# Designing a minibinder against a Bacteroidota SRPBCC domain-containing protein

Target sequence: MFQIFHDVDIKASASDIYKMITTEEGLNIWWTTKSSGTPQINQQYNFYFTDDYDWYARVIDCETDKFINFKLEKADKDWISTSLKFEIIPKDTTTNMLRFEHIGWKQANDHFRRTNFCWGQYLAIMKKWLEK

Starting binder: DEEVEELLEELKELLDPEEFEMMLEKIEKQLIPIMGGDDLDSEEREKKMIKILASMLKAFKDANDDD

Here is the predicted structure of the unmutated complex.
């Protein structure tokens, strides 16, 4: 199995970072076109991009302002059974590190390699928005 | 390309400049992760970009319609 990893320092509170990852408003800023869900174990999130790409994931574990782990239930064939893990790690009084993992890839194919770069770009969008 | 330009102009009117630039960055990066990315020619890529733009426009209008 293969994994994507990104660590990003963000000059923002843990609460603000957590809201970007867990709320409709937050997700729609940096990743999704539309979304819905509640950060509670076993709740299902919708990650909507278009009518043709309307994805769903389940919260398998979470703790407010600290972490959330999503498991893809409906997505691209390479993303099915993979997990998205976001962890917020304090660095200092103004900065938290967002640790991101995309776990459970069966192959390090071209899709995996390109997705790895795109995740970095998406997380940079989140960082840029939060630090303005 | 003309359809893309019209959708972009409509979104530009609905969003302030910073929001519009962030949206363009999102759209550009969505094509690869959600579609597998590998076998798209330029025509197919443009058609899918139009679909993503239309979806974002619809979502933006729906969010602002009843609130």
């Amino acid at each position: 199995m293969f994994q994507i990893f990104h660590d990003v320092d963000i000059k923002a509170s843990a609460s603000d970072i957590y809201k970007m990852i867990t709320t409709e408003e937050g997700l729609n800023i940096w990743w999704t076109t539309k979304s819905s869900g509640t950060p509670q174990i076993n709740q299902q999130y919708n990650f909507y991009f278009t009518d043709d790409y309307d994805w769903y994931a389940r919260v398998i574990d979470c703790e407010t302002d600290k972490f959330i782990n999503f498991k893809l239930e409906k997505a691209d064939k390479d993303w099915i059974s993979t997990s998205l893990k976001f962890e917020i790690i304090p660095k200092d009084t103004t900065t938290n590190m967002l640790r991101f993992e995309h776990i459970g890839w069966k192959q390090a194919n071209d899709h995996f390699r390109r997705t790895n770069f795109c995740w970095g770009q998406y997380l940079a969008i989140m960082k840029k928005w939060l630090e303005k | 390309d003309e359809e893309v330009e019209e959708l972009l102009e409509e979104l530009k009117e609905l969003l302030d400049p910073e929001e519009f630039e962030m949206m363009l960055e999102k759209i550009e990066k969505q094509l690869i992760p959600i579609m597998g990315g590998d076998d798209l020619d330029s025509e197919e890529r443009e058609k899918k970009m139009i679909k993503i733009l239309a979806s974002m426009l619809k979502a933006f209008k729906d969010a602002n319609d009843d609130d």

All structures and binding effects here came from computation, not experiment.

## Helix 2 and the target's aromatic residues

The first variant, P33V with I34F, appeared to improve predicted binding. On binder helix 2, V33 packed against target W79, where proline had made a backbone hydrogen bond, and kept its contacts with target H111 and C118. F34 met the same target residues as isoleucine (F49, Y53 and W55), and its ring may have suited them better. Neither mutation could be credited alone, and both entered the parent, the best design so far.

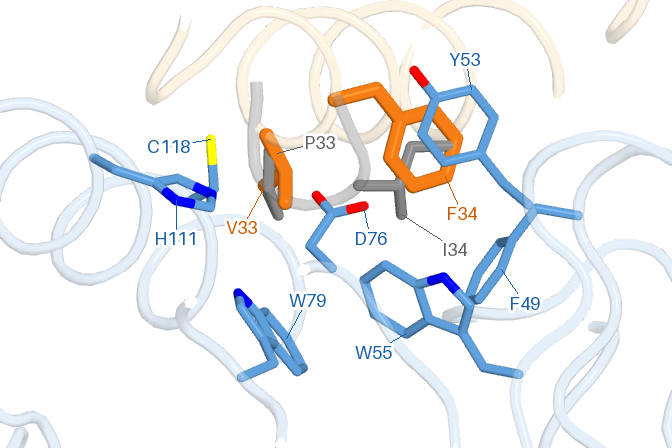
P33V and I34F near target F49, Y53, W55 and W79, with old side chains gray, new ones orange and target residues blue. In every panel, a dashed line is a polar contact in that particular model; a bond that most other predictions lack is treated as absent in the text.

If tested, Q30N should come out far ahead of the parent. Both amides hydrogen-bonded to the backbone of target W31 and touched target F49, but asparagine added packing and a side-chain hydrogen bond to target Y122. Being one carbon shorter probably placed the amide within reach of both partners. Q30N was kept.

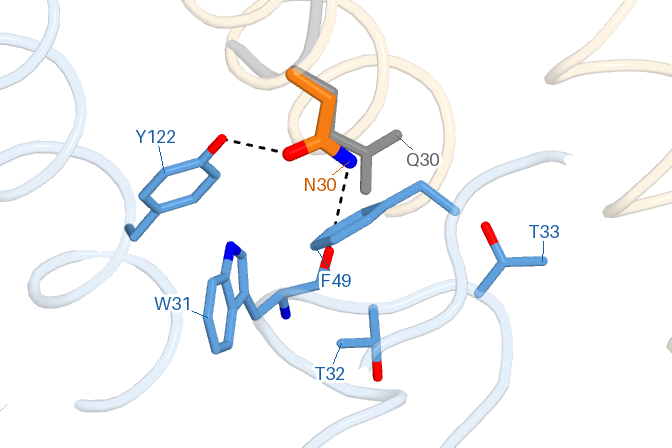
Q30N beside target W31, F49 and Y122.

Our model suggested that E25M, K29L and R45Y together enhanced recognition of the target. M25 settled against target I125, which glutamate had only grazed, and L29 retained lysine's contacts with target C118, Q121 and Y122. Position 45, on helix 3, made no lasting contact either way. Swapping charges for hydrocarbon over this largely nonpolar surface plausibly helped, and all three were carried forward.

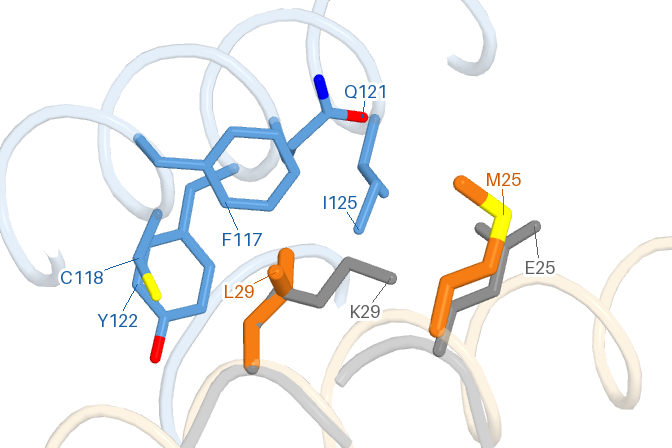
K29L and E25M near target C118, Q121, Y122 and I125.

## The edges and center of the interface

Applied to the parent, L31I with D62E disfavored predicted binding. Binder position 31 had no steady partner before or after, while E62 on helix 3 gained a salt bridge to target K34. Other contacts shifted, and binder K48 lost its hydrogen bond to target Y53, but no clear cause emerged. The parent stood.

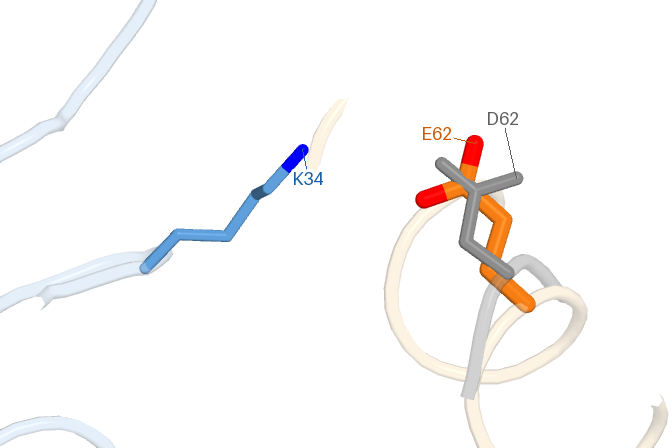
D62E beside target K34.

If I had to sum up the prediction for M22A with I32Q in a word, it'd be neutral. On helix 2, alanine gave up most of methionine's packing against target I125, K128 and W129, and Q32 kept target C118 but lost R114. New salt bridges from binder E18 and E21 to target K132 and K128 may have compensated. Neither mutation was kept.

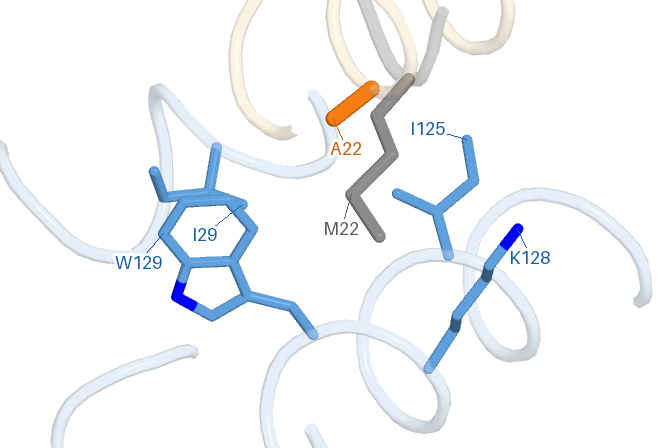
M22A near target I29, I125, K128 and W129.

M22F with N30Y appeared to impair modelled binding severely and was dropped. F22 kept methionine's partners. Y30 gained hydrogen bonds to target T33 but lost those to target Y122, and binder V33 let go of target W79 and H111. The bulky tyrosine may have displaced this end of the helix, though its effect was not isolated.

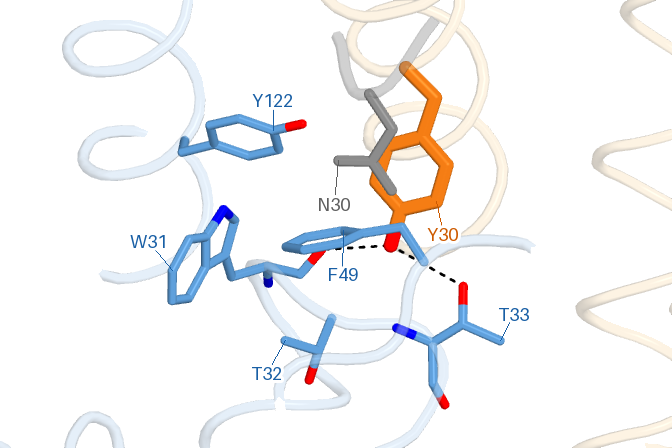
N30Y among target W31, T33, F49 and Y122.

Tested alone, M22A should come out level with the parent, so it was not adopted. Packing against target I125, K128 and W129 again largely vanished, and the same salt bridges from binder E18 and E21 formed. This edge seemed able to trade hydrophobic contact for charge pairing.

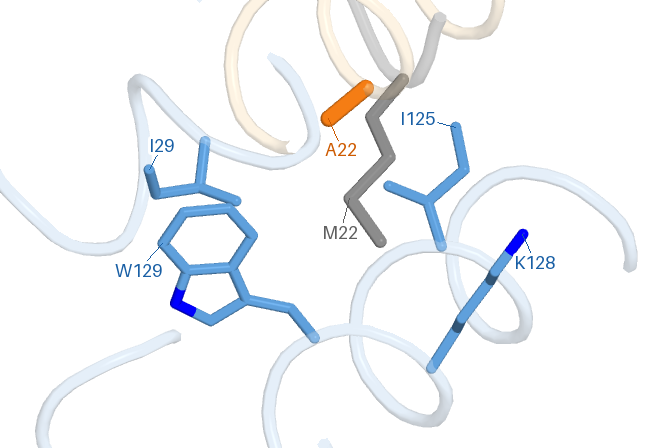
M22A with target I125, K128 and W129.

Our model suggested that M22W, F34E and K51Y together greatly hindered recognition. W22 traded target I125 for K132, and Y51 on helix 3 exchanged a salt bridge with target D52 for contact with target T50. E34 hydrogen-bonded to target W31 and Y122 but lost Y53. Burying a carboxylate among rings probably cost more than those bonds repaid, although all three mutations could have contributed. None was kept.

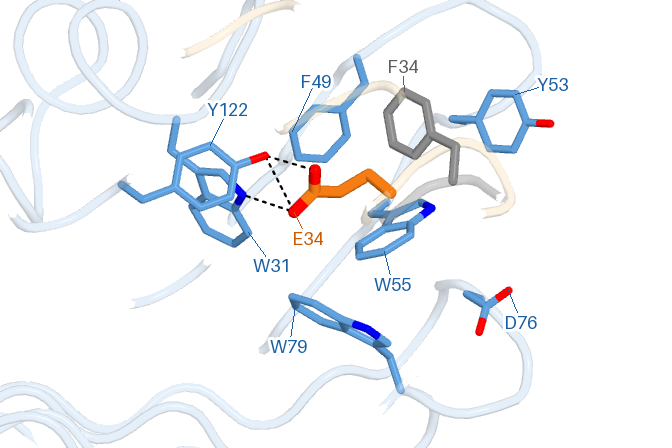
F34E among target W31, F49, Y53, W55 and Y122.

Applied to the parent, K26L disfavored predicted binding and was discarded. This helix 2 lysine had hydrogen-bonded to the backbone of target N28 and T32. Leucine packed against target W30, Y122 and I125, but its side chain could donate no hydrogen bonds, and binder N30 also lost its bond to target W31. Greasy contact apparently could not replace that polar network.

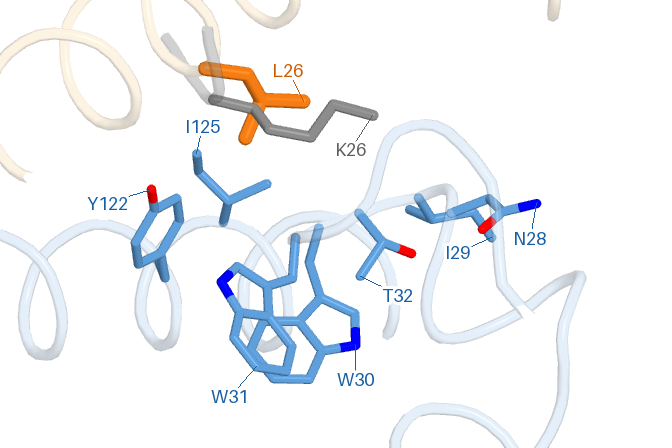
K26L near target N28, W30, T32, Y122 and I125.

## Helix 3 and its neighbors on helix 2

In a word, the prediction for M22W with S55I was worse. W22 kept methionine's partners and added target K132. On helix 3, I55 left target T50 for T33, K34 and Y48, while binder M56 and A59 lost their contacts there. The branched side chain may have crowded out its neighbors, but the tryptophan could not be cleared. The parent was unchanged.

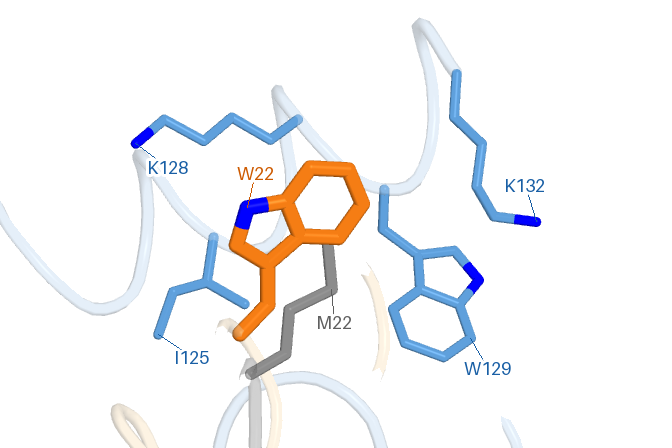
M22W beside target I125, K128, W129 and K132.

If tested, K48R with M56F should fall behind the parent, so both helix 3 mutations were left out. Arginine only brushed target Y53, to which lysine had hydrogen-bonded, while F56 touched target T33 as methionine had. The lost bond was a plausible cause, though not an isolated one.

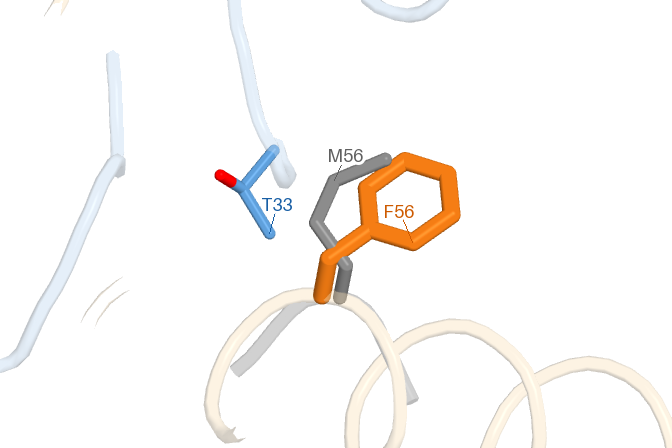
M56F beside target T33.

F34P appeared to weaken predicted binding and was not kept. Proline still touched target F49 and W55 but no longer reached Y53. It probably covered the aromatic patch less fully, and its missing backbone NH may have disturbed the end of helix 2.

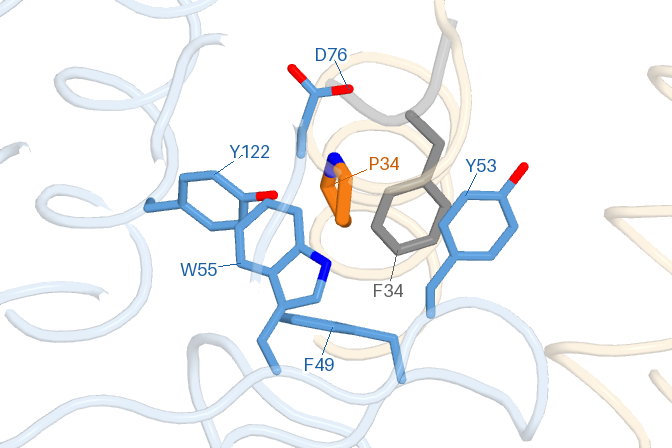
F34P near target F49, Y53 and W55.

Our model suggested that A59Q left recognition about the same. Glutamine rested against target K34 just as alanine had, so the extra length on helix 3 seemed to offer little. Binder S55 gained a hydrogen bond to the backbone of target F49 without evident benefit. The parent kept alanine.

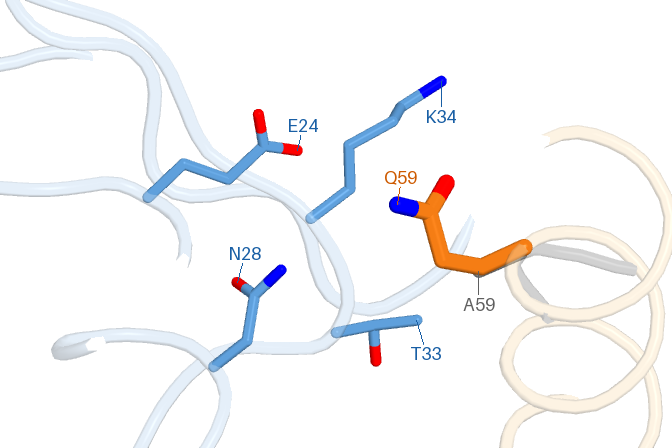
A59Q near target E24, N28, T33 and K34.

Applied to the parent, N30S with S55M strongly disfavored modelled binding. S30 kept the hydrogen bonds to target Y122 but lost the bond to target W31 and the packing against both F49 and Y122, presumably because it was too short. M55 moved from target T50 to Y48, and binder A59 lost target K34, so either mutation could have mattered. Both were dropped.

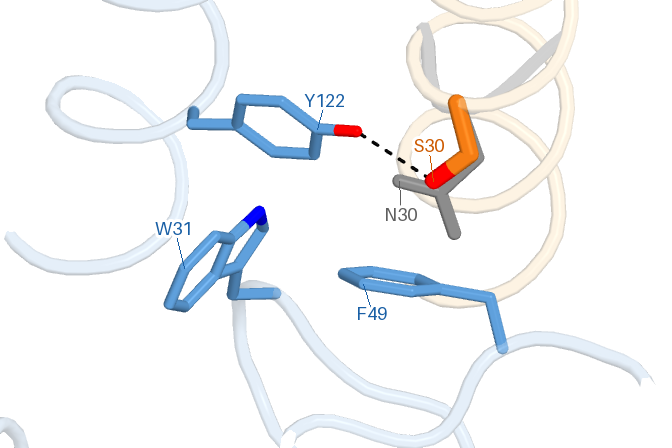
N30S among target W31, F49 and Y122.

The short verdict on N30I with S55N was a far worse prediction. I30 retained only its contact with target F49, losing all of asparagine's hydrogen bonds, and binder I32 came away from target R114 and C118. N55 shifted from target T50 to T33, K34 and Y48. The missing amide at position 30 was my main suspect, though the two effects were entangled. The parent stood.

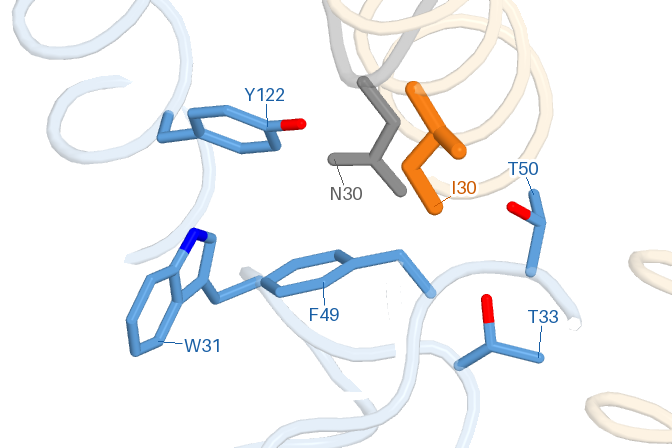
N30I near target W31, T33, F49 and Y122.

## The aromatic patch, the loop and helix 3

F34Y, G37D and A59W together appeared to impair predicted binding sharply. Y34 kept its aromatic partners and added a backbone hydrogen bond to target Y53. In the loop, glycine had skimmed target D110, H111 and R114, whereas D37 found no stable contact. W59 left target K34 for E25, N28 and I29, and binder N30 lost its packing against target F49 and Y122. Extra bulk or a stiffer loop may have shifted the binder, and none of the three was kept.

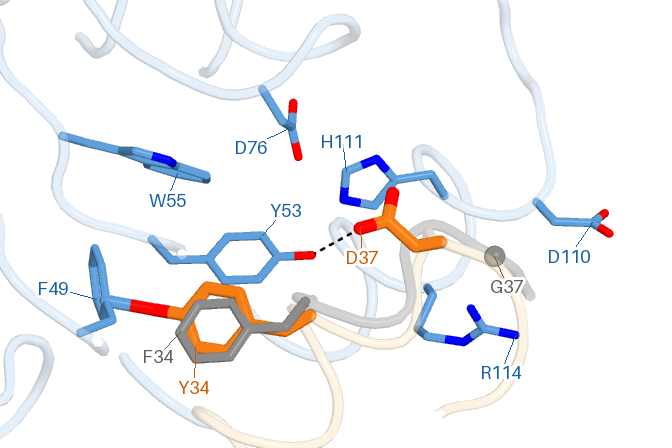
F34Y and G37D near target F49, Y53, W55, D110, H111 and R114.

## What this target wants from a binder

The best design carried E25M, K29L, Q30N, P33V, I34F and R45Y. It was predicted to bind far better than the start, with a confidently modelled interface.

Final binder: DEEVEELLEELKELLDPEEFEMMLMKIELNLIVFMGGDDLDSEEYEKKMIKILASMLKAFKDANDDD

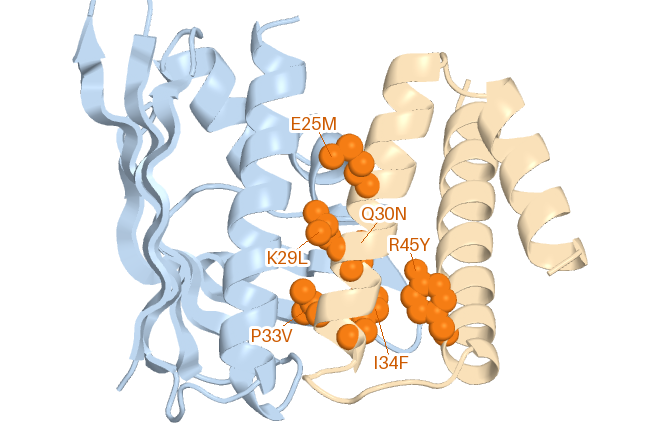
The final complex, with the target pale blue, the binder pale orange and side chains that differ from the start as orange spheres.

The predictions favored an interface carried by binder helix 2, with precisely placed polar groups amid hydrophobic ones. Single mutations supported asparagine at 30, bridging target W31 and Y122; lysine at 26, bonding to the target backbone; and phenylalanine over proline at 34, against target F49, Y53 and W55. Nonpolar M25, L29 and V33 on the binder were favored too, but only as parts of combined changes.

On helix 3, the predictions favored leaving binder K48, K51, S55 and M56 against target Y53, D52, T50 and T33, respectively, although that evidence also came from combinations. Binder position 22 tolerated alanine, and 59 tolerated glutamine. The variants to avoid, by these predictions, were those that replaced binder N30 or K26, put a charge or proline at 34, or enlarged S55. New contacts alone were no guarantee of better predicted binding.